Student: The target is a bacterial DUF4440 domain-containing protein: MNTSDLELAIAKEEKLLEAMQTNNIELLDRLLHDELLFHTPDGQTVTKAMDLNNYRSGHVNWRTLTPSDRMIHQIGDNIIVAVTVEIQGNYFGQEINGKFRYLRVWKQFHDDWKVIAGSVVVISST

The starting nanobody, numbered sequentially like the target, is: QVQLQESGGGLVQAGGSLRLSCTTSGRTFIIKVVSWFRQAPGEEREFVGAINKILRHTYYADSVKGRFTISRDNAKNTFYLQMNSLKTEDTAVYYCAASGTMTPNSEEDFDYWGQGTQVTVSS

Folding the sequences together gives this model.
Amino acid sequence: MNTSDLELAIAKEEKLLEAMQTNNIELLDRLLHDELLFHTPDGQTVTKAMDLNNYRSGHVNWRTLTPSDRMIHQIGDNIIVAVTVEIQGNYFGQEINGKFRYLRVWKQFHDDWKVIAGSVVVISST
Amino acid sequence: QVQLQESGGGLVQAGGSLRLSCTTSGRTFIIKVVSWFRQAPGEEREFVGAINKILRHTYYADSVKGRFTISRDNAKNTFYLQMNSLKTEDTAVYYCAASGTMTPNSEEDFDYWGQGTQVTVSS
């Protein structure tokens, strides 16, 4: 993976975290593919529509998101990102203070990149 | 499928402490959240606190925060409610309940309930 592609992947990841932290539904809608599937820590599958609704309704409110330990692999027109995110926020009425490991797949569609798949596991919580 | 049994209720003086137990049995692997609720005479049942096994945290109603602590003993399939600095307004029947969802929002999201245990706090 060349340097410019790595810088682009990091910039997209930063935009995604910004959109999540600010509940920016319009930006999330542009960054997430319509056919996205995402697994939550309990093994449930969440669609894009369900995910956007969780942000829109206020059930998900991430006050701080701090990424670390990022791994990025490019495979053709796909970019695979593994990243640890330290989260402080509220999740369905539950205060979150912990570390979560995300796996995300970004795919290129013409001049735009969208998340097409992802999952998250719990690393630690308090 | 899942059975819950509370124990440890009784009479205690204001300012005292009491520990309730909720022993779970059956298909306990489906349990994602265990919560304590309480109901005083003539009042609606209210949320007290919960432990989320998936997200690995506890959370509490404001009225008990700092005084009550939930913990678990995996070897015994038992969840505890430690109640400290008890007040007369803590007098109620206490229930443990279990949910198969990581995100319970109301009593309707708890499919399994114990029969309750009485806690009476005297002045």

Tutor: Every structure and outcome here is predicted, and none is measured.

Student: The first round is Lys32Ile, in the binder's CDR1, where the lysine forms a salt bridge with target Asp42. Would this variant bind more weakly than the start, or more strongly?

Tutor: Far more weakly, the predictions say. No reliable binding arrangement emerges, probably because isoleucine cannot pair with the aspartate's negative charge. The start remains the current lead.

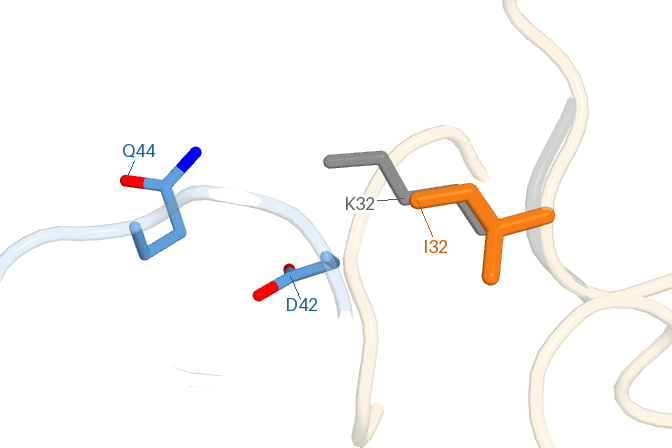
Lys32Ile overlaid on the earlier pose, with the old side chain gray, the new one orange, and target Asp42 and Gln44 blue. Here and below, any dashes link polar atoms that lie close in one sampled model; a bond that most other predictions lack is treated as absent in the text.

Student: Binder Gly100, in CDR3, has no steady target contact. How does binding shift, if at all, with Gly100Arg?

Tutor: Predicted binding shifts upward, and this becomes the current lead. The arginine makes no lasting contact either, so the contacts leave the gain unexplained.

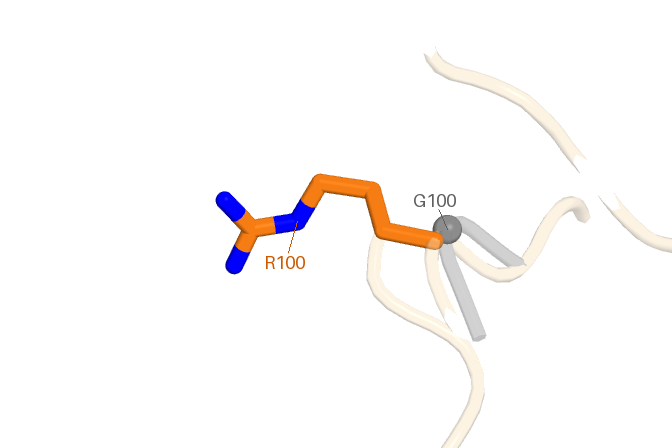
Gly100Arg, with no target residue close enough to draw.

Student: Suppose someone swaps in Asn105Leu, at another CDR3 position without a stable contact. Is that an upgrade?

Tutor: Yes, a predicted upgrade, and it carries forward. The leucine rests against target Phe92, whose aromatic ring plausibly suits a hydrophobic neighbor better than a polar amide.

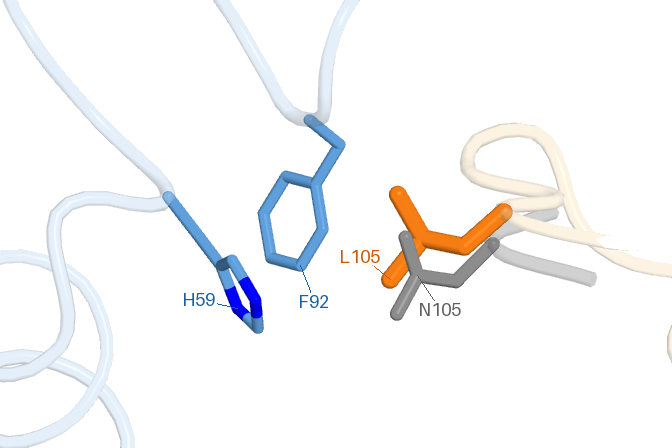
Asn105Leu beside target His59 and Phe92.

Student: Binder Met102, in CDR3, nestles against target Pro41, Asp42 and Tyr91, while its backbone hydrogen-bonds to Gln94. Is Met102Gln likely to be harmful?

Tutor: Yes, it is predicted to be very harmful, leaving no dependable pose. Glutamine is similar in length but polar, which probably suits the proline and tyrosine rings poorly.

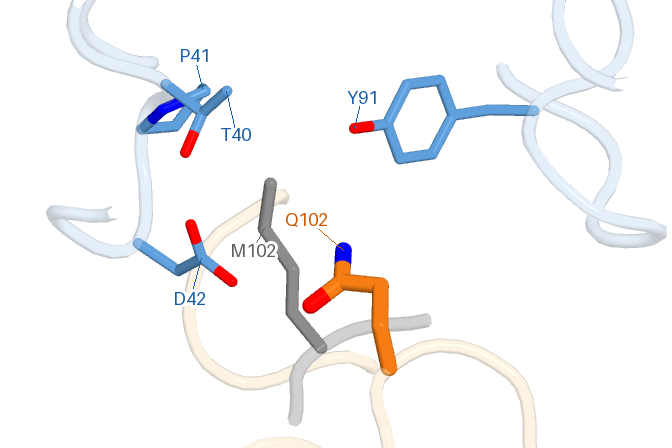
Met102Gln among target Pro41, Asp42 and Tyr91.

Student: Binder Thr58, in CDR2, has no steady partner on the target. Describe the change in predicted affinity from Thr58Ser.

Tutor: Predicted affinity rises, and the substitution joins the current lead. Serine also lacks a steady partner, but binder Leu105 gains contact with target His59. A small adjustment of the loops might be responsible.

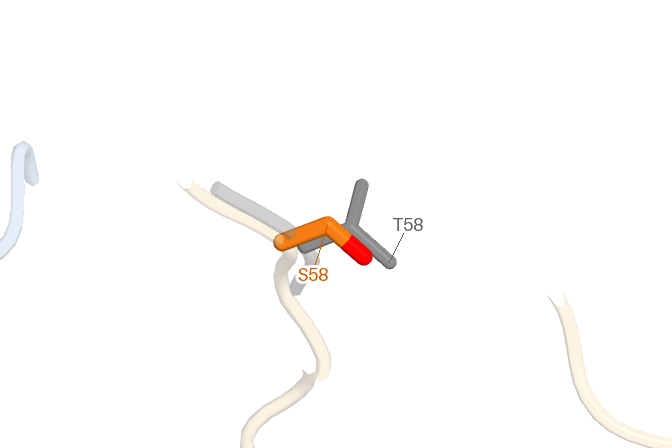
Thr58Ser, with no target residue near enough to show.

Student: Met102His replaces the methionine lying against target Pro41, Asp42 and Tyr91. Does it retain less affinity than the current lead?

Tutor: Yes, far less as modelled, and its placement is uncertain. A rigid, polar ring probably cannot follow this surface as flexible methionine does.

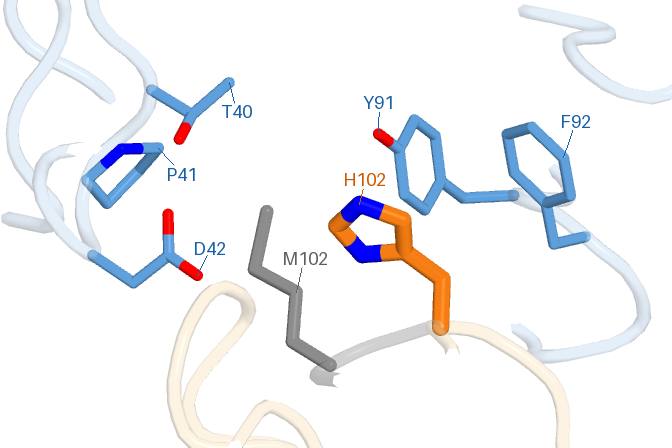
Met102His near target Pro41, Asp42, Tyr91 and Phe92.

Student: Binder Ile54, in CDR2, leans on target Pro41 and Asp42. Would Ile54Lys bind more weakly or more strongly?

Tutor: Much more weakly, by prediction, with no convincing complex. Despite the nearby aspartate, a long, charged side chain seems a poor replacement for compact hydrophobic packing.

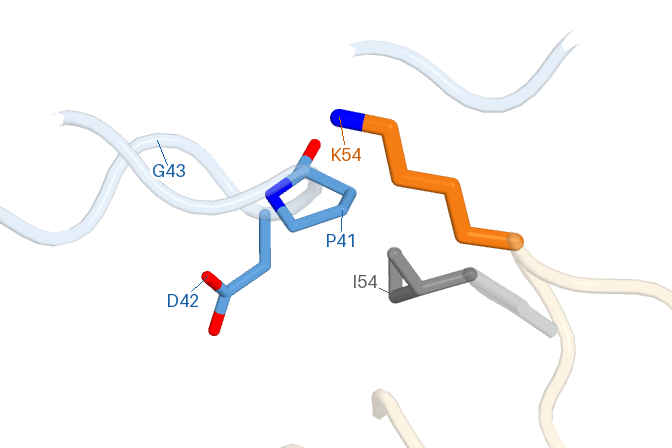
Ile54Lys overlaid on the earlier pose, by target Pro41 and Asp42.

Student: How does binding shift with Ile54Phe, at that same contact with target Pro41 and Asp42?

Tutor: Computed binding shifts sharply downward, again without a trustworthy pose. Phenylalanine is hydrophobic too, so size and shape probably matter against this target loop.

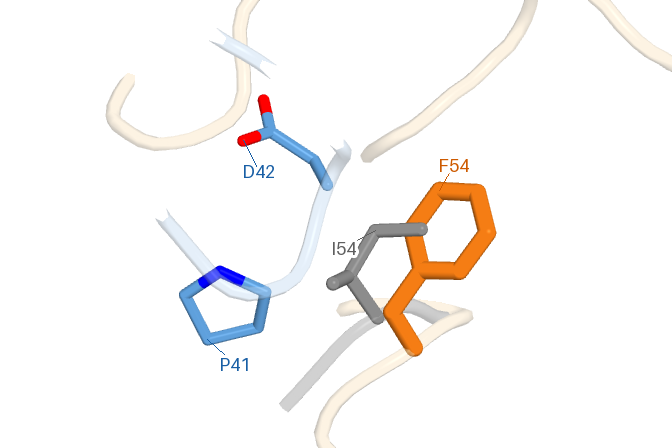
Ile54Phe overlaid on the earlier pose, by target Pro41 and Asp42.

Student: In the current lead, CDR2's Leu55 touches target Pro41 and Tyr91, and its backbone hydrogen-bonds to Ser125. Would Leu55Gly be an upgrade?

Tutor: No, a large predicted downgrade, with no well-defined complex. Glycine removes the side chain that meets those rings and may also loosen the binder's loop.

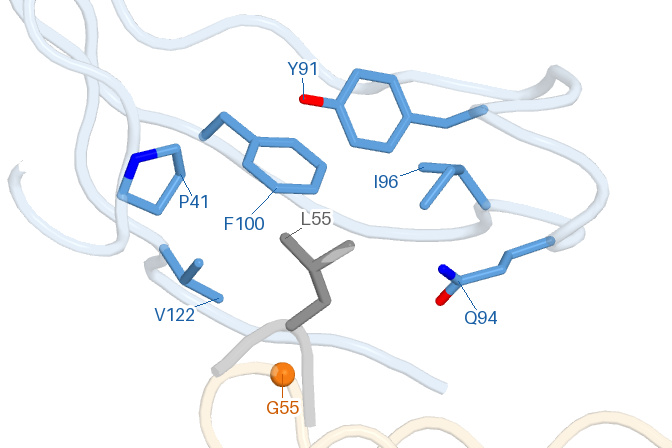
Leu55Gly overlaid on the earlier pose, near target Pro41, Tyr91 and Ile96.

Student: Is Leu55Tyr, replacing the same leucine against target Pro41 and Tyr91, likely to hurt?

Tutor: Yes, it is expected to hurt badly, and no reliable pose emerges. Tyrosine may be too bulky or polar for a space that fits leucine.

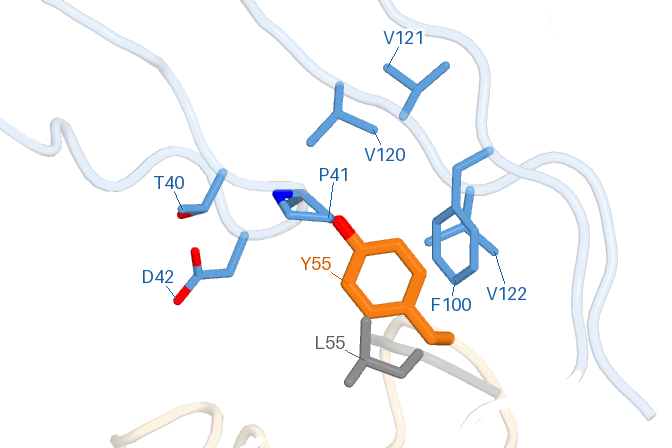
Leu55Tyr overlaid on the earlier pose, near target Pro41, Phe100 and Val122.

Student: Binder His57, in CDR2, hydrogen-bonds to target Gln94. What happens to predicted affinity with His57Ser?

Tutor: Predicted affinity falls. Serine only grazes target Gln94, Glu95, Ile96 and Ser125, and is probably too short to keep the bond. Elsewhere, binder Leu55 meets target Ile96 and binder Arg56 bonds to target Ile123's backbone, while binder Met102 loses target Pro41.

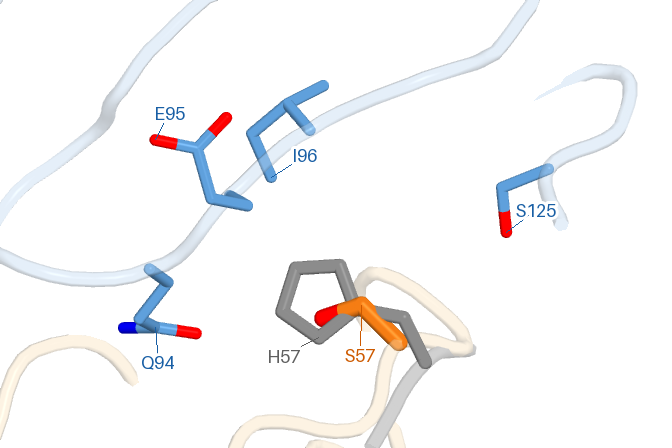
His57Ser beside target Gln94, Glu95, Ile96 and Ser125.

Student: Met102Phe puts a nonpolar ring where methionine meets target Pro41, Asp42 and Tyr91. Does it retain less affinity?

Tutor: Yes, far less is predicted, with no settled placement. Hydrophobicity alone seems insufficient here, and methionine's slender shape probably counts too.

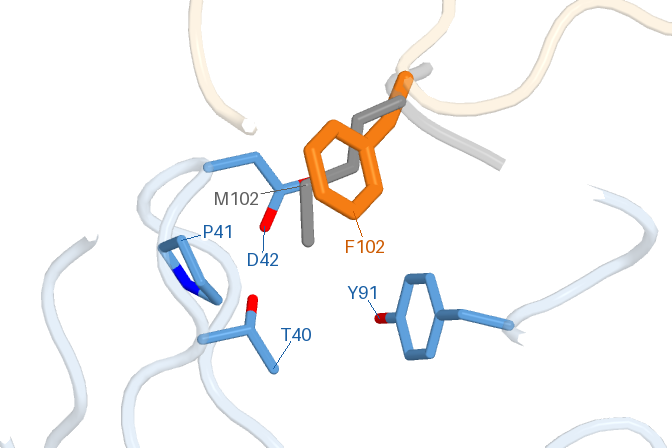
Met102Phe among target Thr40, Pro41, Asp42 and Tyr91.

Student: Binder Tyr59, in CDR2, lies against target Gln94. Would Tyr59Thr bind more weakly or more strongly?

Tutor: Far more weakly, as modelled. Threonine makes no steady contact, probably lacking the ring's reach. Binder Lys32 loses its salt bridge, and binder Leu55 trades target Pro41 and Tyr91 for Gln94 and Ile96. Binder Arg56 gains a bond to target Ile123's backbone. The tyrosine may therefore help position the wider interface.

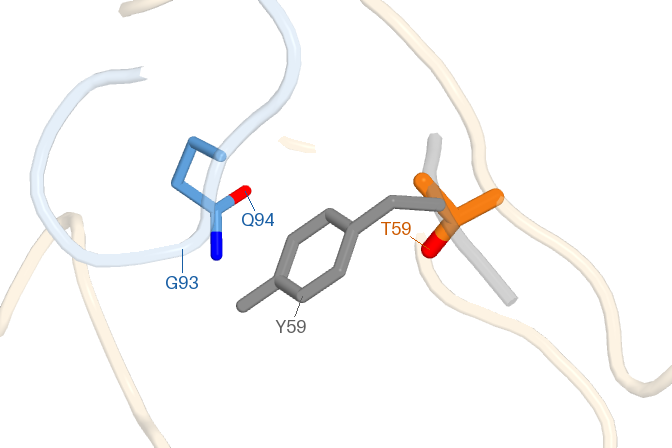
Tyr59Thr beside target Gly93 and Gln94.

Student: His57Asn replaces the histidine that hydrogen-bonds to target Gln94. How does binding shift, if at all?

Tutor: Predicted binding doesn't appreciably shift, so the current lead keeps histidine. Asparagine preserves that bond and adds one to target Glu95's backbone. Binder Arg56 exchanges its bond to target Ser125 for one to Ile123's backbone. Compared with serine, this suggests that reaching Gln94 is what matters.

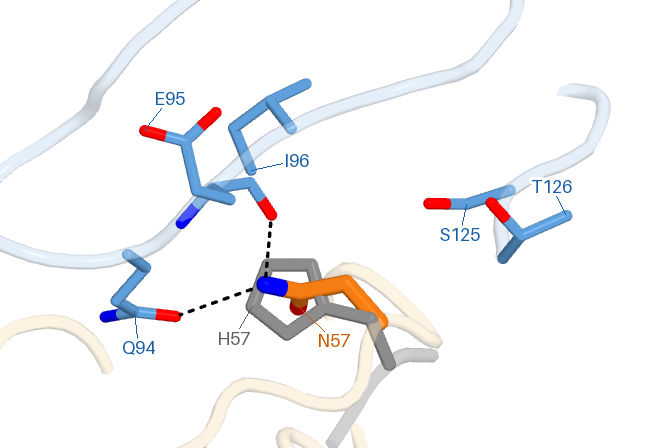
His57Asn near target Gln94, Glu95, Ile96 and Ser125.

Student: Suppose Met102Tyr goes in where methionine touches target Pro41, Asp42 and Tyr91. Is that an upgrade?

Tutor: No, a steep predicted downgrade, without a credible pose. Like histidine and phenylalanine, tyrosine probably brings a ring that this site cannot accommodate.

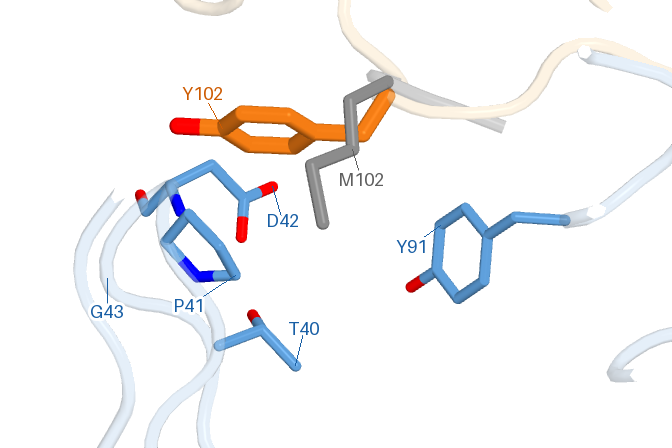
Met102Tyr overlaid on the earlier pose, among target Pro41, Asp42 and Tyr91.

Student: Binder Arg56, in CDR2, rests on target Val122, and its backbone bonds to Ser125. Is Arg56Val likely to be harmful?

Tutor: Yes, severely so in the predictions, which cannot place it reliably. Short, branched valine may miss the packing that arginine's long chain supplies, or disturb the backbone bond.

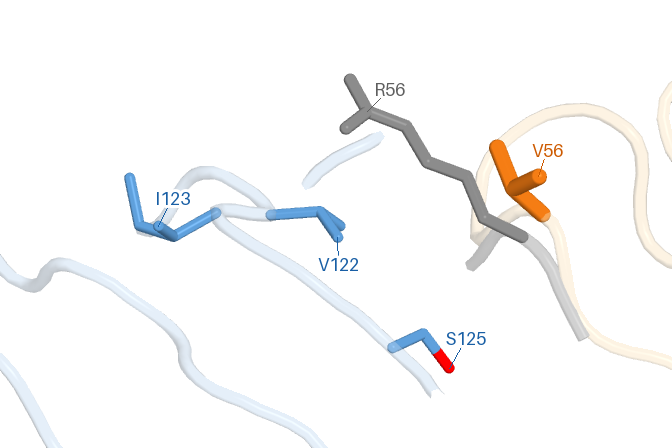
Arg56Val overlaid on the earlier pose, by target Val122, Ile123 and Ser125.

Student: Lys32Tyr replaces the lysine paired with target Asp42. Does it retain less affinity than the current lead?

Tutor: Yes, much less is expected, and no clear pose emerges. Tyrosine can donate a hydrogen bond but, like isoleucine, lacks the positive charge this position seems to need.

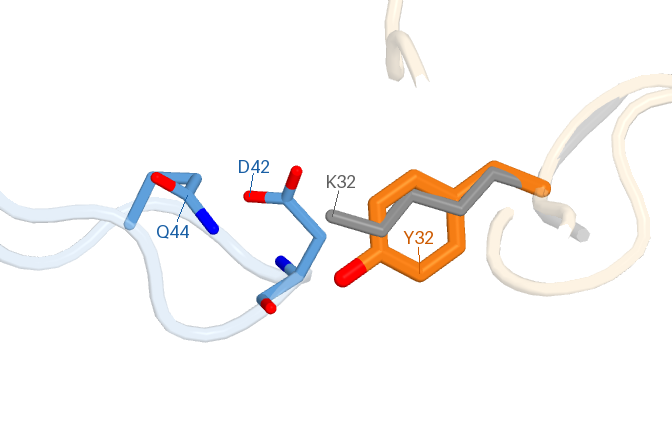
Lys32Tyr overlaid on the earlier pose, by target Asp42 and Gln44.

Student: Binder Thr103, in CDR3, sits against target Tyr91 and Phe92. Describe the change in predicted affinity from Thr103Leu.

Tutor: Predicted affinity falls steeply, leaving the binding arrangement uncertain. Even beside aromatic rings, leucine may be too large to replace threonine.

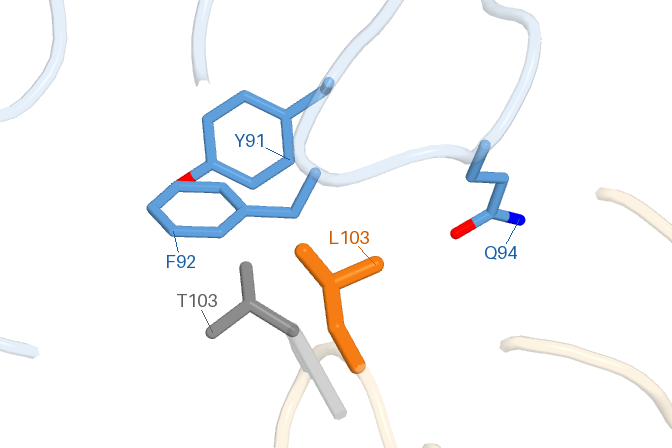
Thr103Leu beside target Tyr91, Phe92 and Gln94.

Student: Which design comes out best overall?

Tutor: Gly100Arg/Asn105Leu/Thr58Ser, which has a confidently modelled interface and is predicted to bind far better than the start: QVQLQESGGGLVQAGGSLRLSCTTSGRTFIIKVVSWFRQAPGEEREFVGAINKILRHSYYADSVKGRFTISRDNAKNTFYLQMNSLKTEDTAVYYCAASRTMTPLSEEDFDYWGQGTQVTVSS

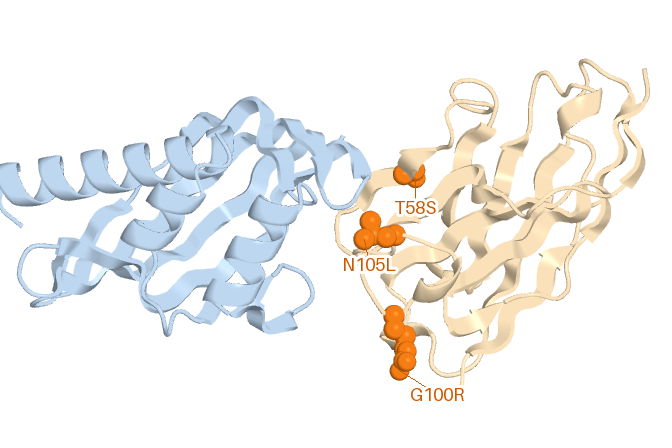
The final complex, with the target pale blue, the binder pale orange, and the Gly100Arg/Asn105Leu/Thr58Ser side chains as orange spheres.

Student: What does this target want from a binder?

Tutor: Around target Pro41, Asp42 and Tyr91, the predictions favor a positive charge at binder position 32 and well-fitted hydrophobic side chains: isoleucine at 54, leucine at 55 and flexible methionine at 102. Target Phe92 is best served by small threonine at binder position 103 and leucine at 105.

At target Gln94, they favor hydrogen bonds from binder Asn52, which is never varied here, and from histidine or asparagine at 57, with binder Tyr59's ring alongside. Binder Arg56 covers target Val122 and Ser125, while binder Arg100 and Ser58 help without steady contacts of their own.

The predictions argue against removing the charge at binder position 32, putting rings at 54, 55 or 102, adding polarity at 54 or 102, enlarging 103, or cutting 55, 56, 57 or 59 down to small residues.